# Shaping a minibinder for a RiboL-PSP-HEPN domain

The target, from a RiboL-PSP-HEPN domain-containing protein of Hyphomicrobiales: MVDLNLTYVDELINVRHVLHGGARGAPKKVEDGSREGASINRSCVVMMSALLQAYVQDVFKICAIQALPTLNTDAVWAAYWKQMKGWGNPSADNIKTLFLKIGVSDVFDGLSWRNCPNTTVRSRLNQLNHVRNSIAHGATVLRVNDADYALTLVKIKTFRNYAEQFADRFEQHALGI

The starting 65-residue binder: MKAKEIRKALKKLRKRIFKVQKIIDKLIKETEDGDLKKALSKVNDALVNADDIALEVIEKLKELE

Predicted complex (target, then binder):
Amino acid sequence: MVDLNLTYVDELINVRHVLHGGARGAPKKVEDGSREGASINRSCVVMMSALLQAYVQDVFKICAIQALPTLNTDAVWAAYWKQMKGWGNPSADNIKTLFLKIGVSDVFDGLSWRNCPNTTVRSRLNQLNHVRNSIAHGATVLRVNDADYALTLVKIKTFRNYAEQFADRFEQHALGI
Amino acid sequence: MKAKEIRKALKKLRKRIFKVQKIIDKLIKETEDGDLKKALSKVNDALVNADDIALEVIEKLKELE
Repeated sequence: MVDLNLTYVDELINVRHVLHGGARGAPKKVEDGSREGASINRSCVVMMSALLQAYVQDVFKICAIQALPTLNTDAVWAAYWKQMKGWGNPSADNIKTLFLKIGVSDVFDGLSWRNCPNTTVRSRLNQLNHVRNSIAHGATVLRVNDADYALTLVKIKTFRNYAEQFADRFEQHALGI
Repeated sequence: MKAKEIRKALKKLRKRIFKVQKIIDKLIKETEDGDLKKALSKVNDALVNADDIALEVIEKLKELE
């Protein structure tokens, strides 16, 4: 079973709570106009995106070897995987495209859970990666759906819980296709 | 209107947003036109963001109670 290790994300969330003294009040702005602890929240997004990318990549390897057992040697896998270098961030479309390469037409088909229908599964991946891309490109003001977007601790916890729920379900779902 | 009452109303709003997302999910599954699927997906993206903001307001109102 492929693991998504959120330990470092949870440590950063805890540092964010300690920095605020356990209070739920909004952090104060710092000299550059950002909120105190904004770097922590931004770091959480970048880390979650990287962890999901690695998780999906490991699940893909298992599925690829299941579909084509000759890939189950280090040398053959390395040669095969070299062609996959840079498959992209873990957006819904990039994950679909990755799994299409082993004959899975839509790896997300049928994937849903309580309070998260299939379209929302895809929306959450795309939102996380859109926000991550904005951060990586140096955006000081984030925008989602053509509006300013505040990357709050509540949103970080929402993304964190989504990442956990996704990782609890995606491997078994992908293997059952 | 007091903070607690607004918080309860927002919790009801979030439940209604989820119901609409289930409808959109069904519509996307029943639609064959790729451009229409993408348009419906954009509606859902907006609902995800609205739900997140609603949760943030709920958490902020707990601080005022």

The target site combines helical stretches, around Thr119 to Gln127 and Val154 to Lys155, with loop residues such as Asn115, Pro117, Asn145 and Tyr149. The binder meets it with two helices. All structures and binding outcomes here are computed, and none has been measured. Each trial alters the parent sequence, meaning the best design so far.

## The second helix

Trial 1 makes the changes N49K and D52F, and the predicted interaction keeps about the parent's strength. Binder Asp52 gives up its salt bridge to target Arg124, and Lys49 lacks even the faint contacts of Asn49. The binder docks differently, with Phe52 against a largely hydrophobic target patch including Leu68, Leu71 and Tyr80, so the tie says little about the original site. The parent stays.

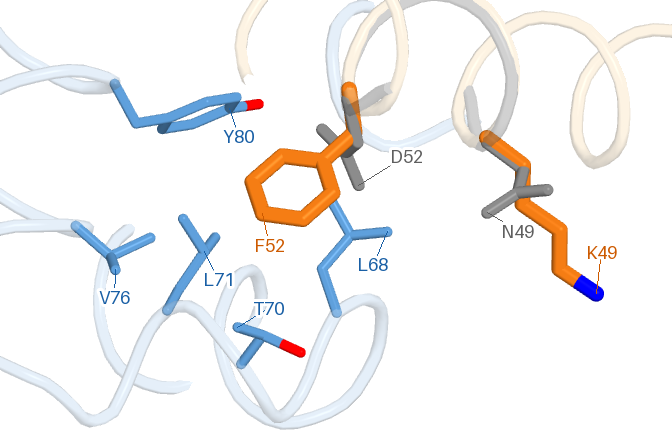
D52F and N49K near target Leu68, Leu71 and Tyr80, with the old binder laid onto the new pose (old side chains gray, new orange, target residues blue). Only one of the repeated predictions is pictured each time, with dashes for its possible hydrogen bonds; only those that persist from model to model count as bonds in the text.

In trial 2, with D45Y and L55F, the interface is predicted to bind far worse. In the parent, binder Asp45 hydrogen-bonds to target Ser123, and Leu55 rests against target Val154. The larger rings may not fit, but the variant has no reliable docking to inspect and is dropped.

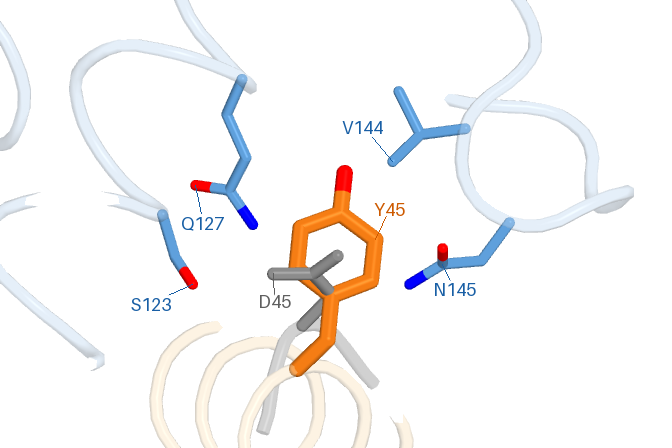
D45Y with target Ser123, Gln127, Val144 and Asn145.

Trial 3 introduces N44P and D45A, and computed affinity turns out far lower. Both changes remove side chains that hydrogen-bond to target Ser123, and binder Asn44 also bonds to target Thr120. Proline tends to disrupt helices as well. No convincing complex emerges, and neither change is kept.

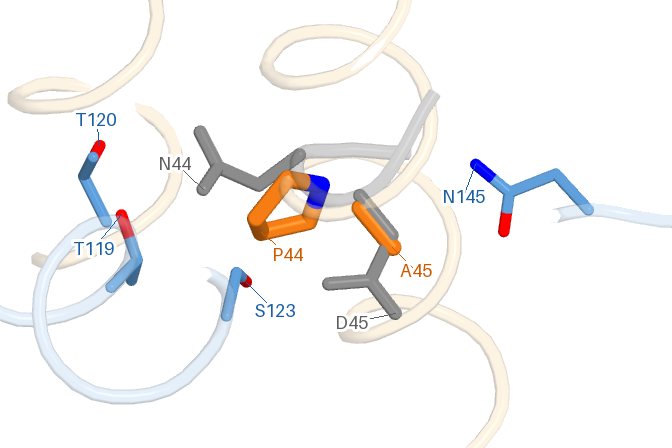
N44P and D45A with target Thr119, Thr120, Ser123 and Asn145.

## Around target Thr119

With D25E and E63K in trial 4, predicted affinity falls. Asp25, on the binder's first helix, accepts hydrogen bonds from the backbone of target Asn118 and Thr119. Glu25 only leans on Asn118, suggesting that its extra carbon misplaces the carboxylate. Lys63 also loses binder Glu63's slight contact with target Arg24 and Gly25. The parent stands.

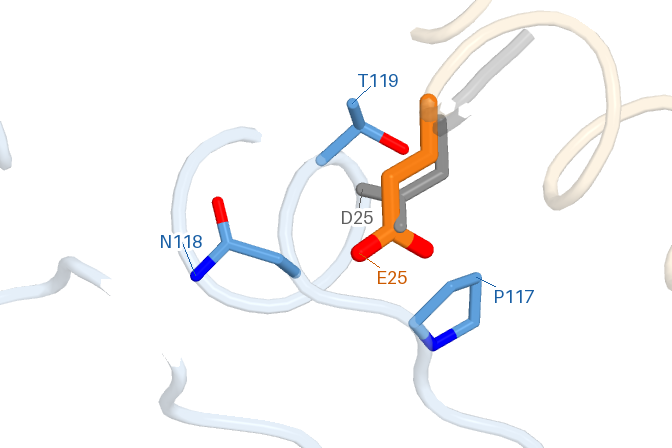
D25E with target Pro117, Asn118 and Thr119.

Trial 5 brings K29R and S41F, which appear to leave modelled affinity higher. Binder Ser41 only grazes the target, whereas Phe41 lies against target Thr119 and Arg122. Binder Asp25 adds a hydrogen bond to Thr119 and Ile28 settles against it, although Asp45 loses a backbone bond to target Asn145. Position 29 makes no lasting contact either way, so the ring filling spare space is the likelier cause, though it is not tested alone. Both changes enter the parent sequence.

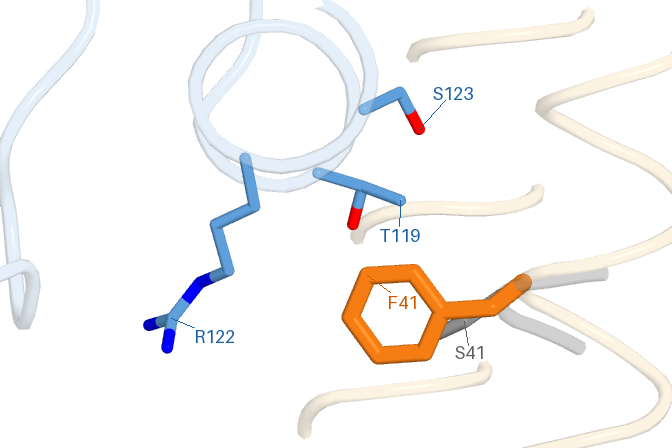
S41F with target Thr119, Arg122 and Ser123.

## The flanks and center of the site

Under F18R and E56S in trial 6, predicted binding goes down. Binder Phe18 covers target Asn115 and Pro117, while Arg18 reaches only Asn115. Binder Ser56 is too short to keep Glu56's hydrogen bond to target Thr152 and salt bridge to Lys155. Either change could matter, and both are discarded.

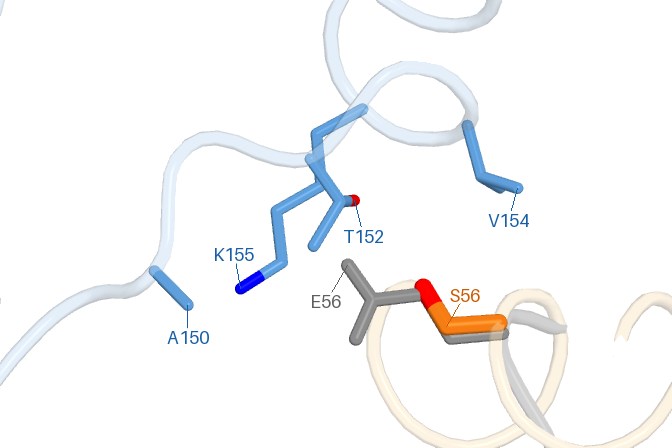
E56S with target Ala150, Thr152, Val154 and Lys155.

Trial 7 pairs N44A with E56D, and the computed interaction loses a great deal of strength. Binder Asp56 retains the bonds to target Thr152 and Lys155, though it no longer touches Val154. Ala44 forfeits the hydrogen bonds to target Thr120 and Ser123 and hardly reaches Thr119. That looks like the larger loss, despite new contacts from binder Gln21 and Val48 to Thr120. The parent is retained.

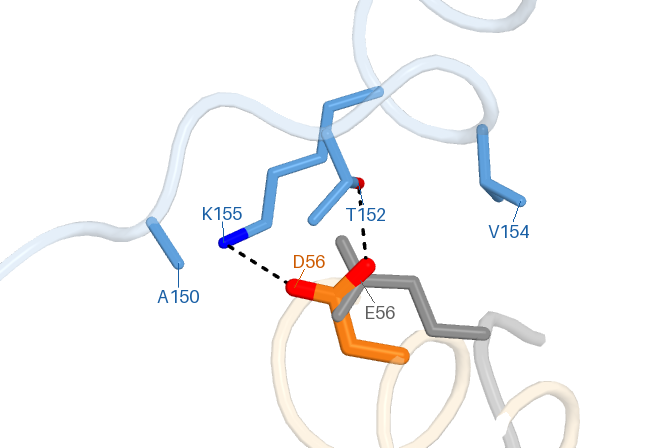
E56D with target Ala150, Thr152, Val154 and Lys155.

For trial 8, F18K and D52L, the modelled interface binds much worse. Lysine replaces the ring beside target Pro117, and leucine cannot form a salt bridge with target Arg124. These are plausible causes only, since the binder finds no dependable placement. The pair is set aside.

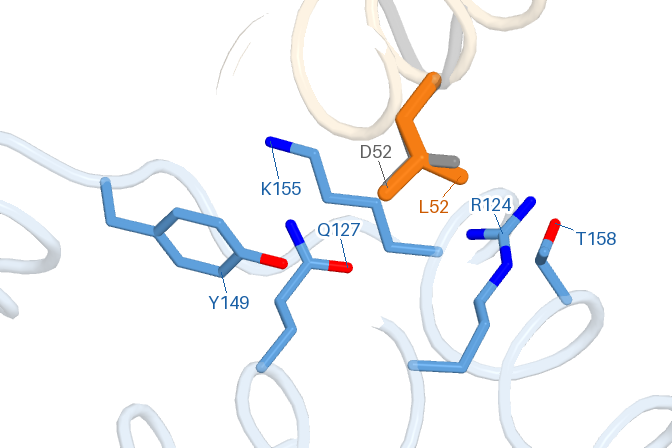
D52L with target Arg124, Gln127, Tyr149, Lys155 and Thr158.

## The target helix from Asn118 to Gln127

After F41Y and N44S in trial 9, predicted affinity is far lower. Binder Tyr41 keeps the ring's contacts and adds a hydrogen bond to target Arg122. Ser44 bonds to target Thr119 instead of Thr120 and Ser123. The contacts do not clearly explain so large a drop, and the parent stays.

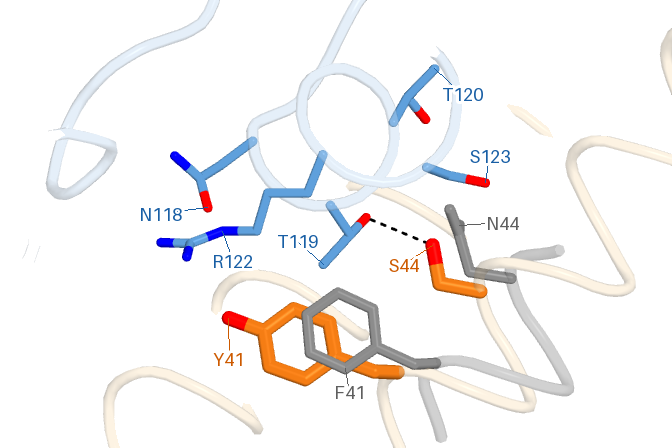
F41Y and N44S with target Asn118, Thr119, Thr120, Arg122 and Ser123.

With D25S and D52V in trial 10, computed affinity falls sharply. The binder loses the carboxylates that hold the target's Asn118 and Thr119 backbone and its Arg124. It shifts to another surface, with Val52 against target Leu68 and Thr70, which suggests that these acids help fix its position. Neither change survives.

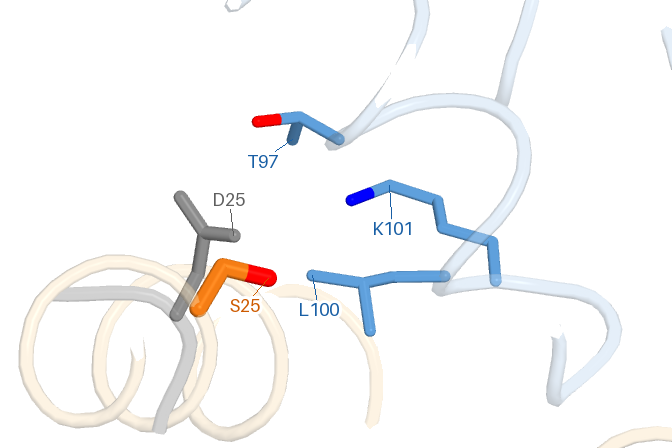
D25S near target Thr97, Leu100 and Lys101, with the old binder laid onto the new pose.

Trial 11 tries V48A and E63D, which seem to leave predicted affinity far lower. Binder Val48 sits against target Arg124, while Glu63 only brushes target Ala26. Trimming valine may leave a central gap, but there is no trustworthy complex to confirm this. The parent is unchanged.

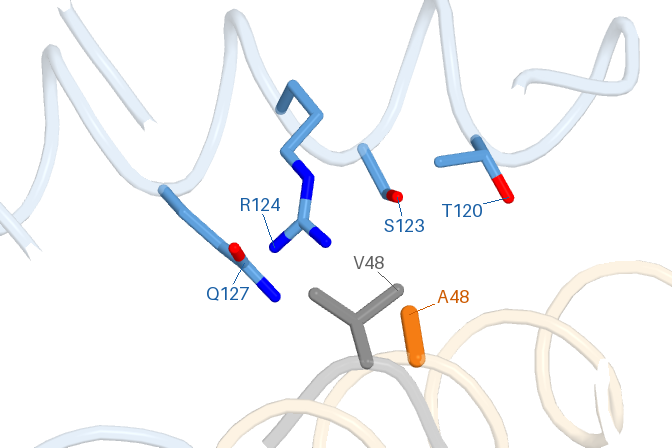
V48A with target Thr120, Ser123, Arg124 and Gln127.

## The target's loops

With V43A and N49L in trial 12, modelled binding goes up. Binder position 49 trades the hydrogen bond it makes to target Gln127 in this parent for contact with target Tyr149, and Asp45 regains its backbone bond to target Asn145. Position 43 stays clear of the target. Leucine against an aromatic ring is a plausible source of the gain, and both changes carry forward.

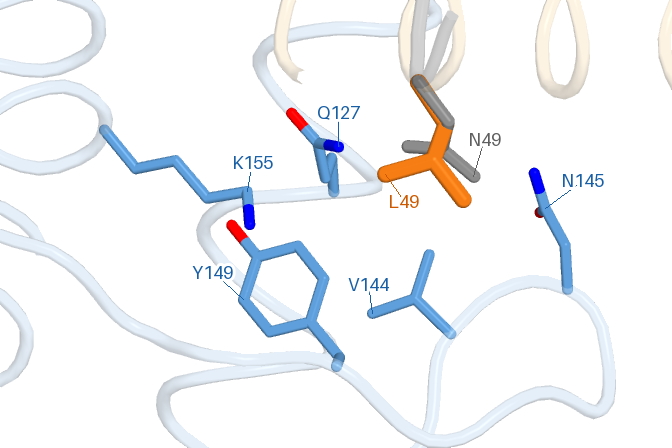
N49L with target Gln127, Val144, Asn145, Tyr149 and Lys155.

Trial 13 makes F18L and I28V, and the predicted interaction gains strength. Binder Leu18 keeps target Asn115 but leaves Pro117, and Val28 mostly withdraws from target Thr119, so these contacts do not explain the gain. Arg18 also lacks the Pro117 contact, so the earlier setbacks at this position may reflect positive charge or the accompanying changes. This variant becomes the parent.

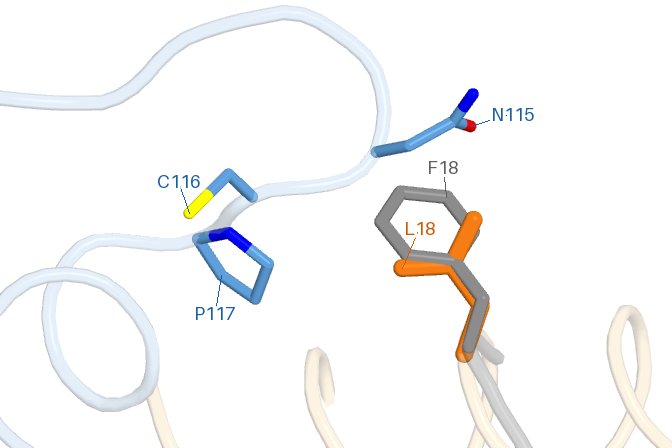
F18L with target Asn115, Cys116 and Pro117.

## Along the second helix

For trial 14, A54V and E56D, the interface is predicted to bind about the same. Binder position 54 stays out of contact, and Asp56 again holds target Thr152 and Lys155. Binder Gln21 loses a hydrogen bond to target Thr120, and Glu63 leaves target Arg24. The tolerance of Asp56 here points toward N44A as the problem in trial 7. The parent stays.

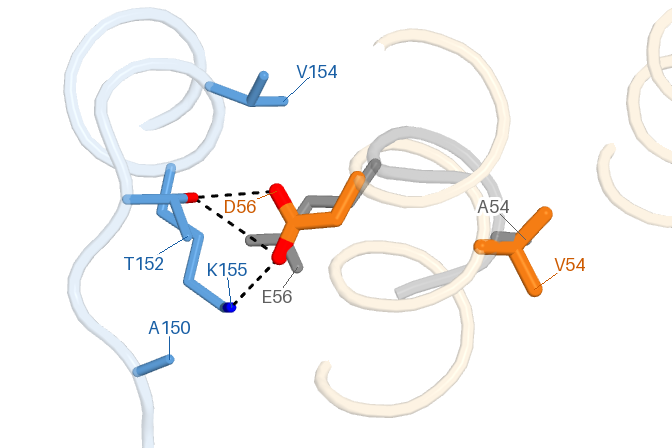
E56D and A54V with target Ala150, Thr152, Val154 and Lys155.

Following N44V and V57I in trial 15, computed affinity is essentially unchanged. Binder Ile57 makes no lasting target contact, and the same Gln21 and Glu63 contacts lapse. Val44 gives up asparagine's hydrogen bonds but still lies against target Thr119. Those bonds therefore seem dispensable in this parent, perhaps because valine fills the space better than alanine or serine. The changes are not adopted.

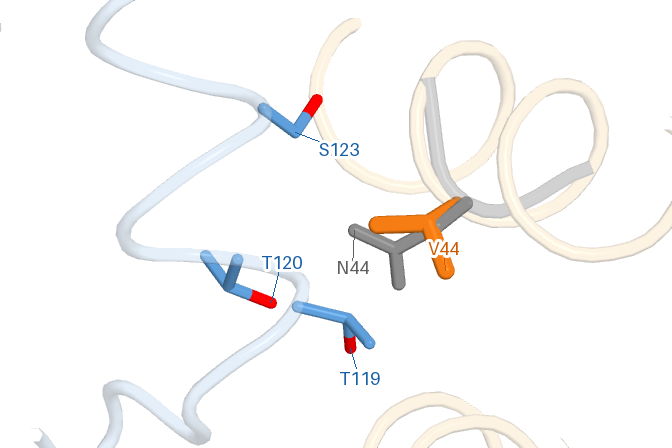
N44V with target Thr119, Thr120 and Ser123.

## What the target favors

The best design comes from trial 13 and carries F18L, I28V, K29R, S41F, V43A and N49L. It is predicted to bind far better than the start, with a confidently modelled interface.

Its sequence: MKAKEIRKALKKLRKRILKVQKIIDKLVRETEDGDLKKALFKANDALVLADDIALEVIEKLKELE

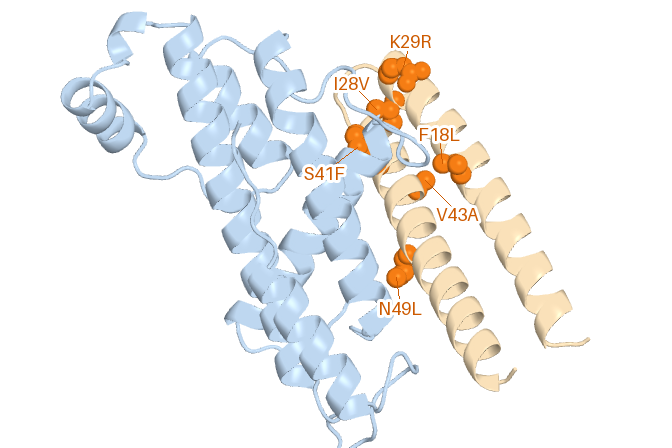
The final complex, with the target pale blue, the binder pale orange and side chains that differ from the start as orange spheres.

The predictions favor a binder with well-placed acids: Asp25 at the target's Asn118 and Thr119 backbone, Asp45 at Ser123, Asp52 at Arg124, and Glu or Asp at position 56 for Thr152 and Lys155. Around these they favor nonpolar side chains, with Phe41 against target Thr119 and Arg122, Val48 against Arg124, Leu49 against Tyr149, Leu55 against Val154 and Leu18 against Asn115. Binder position 44 accepts Asn or Val.

Variants with Pro, Ala or Ser at binder position 44, a positive charge at 18, Ala at 48, a replacement for Asp25 or Asp45, or an aliphatic residue at 52 all fare worse in the models. Because every change comes with a partner, these preferences remain inferences.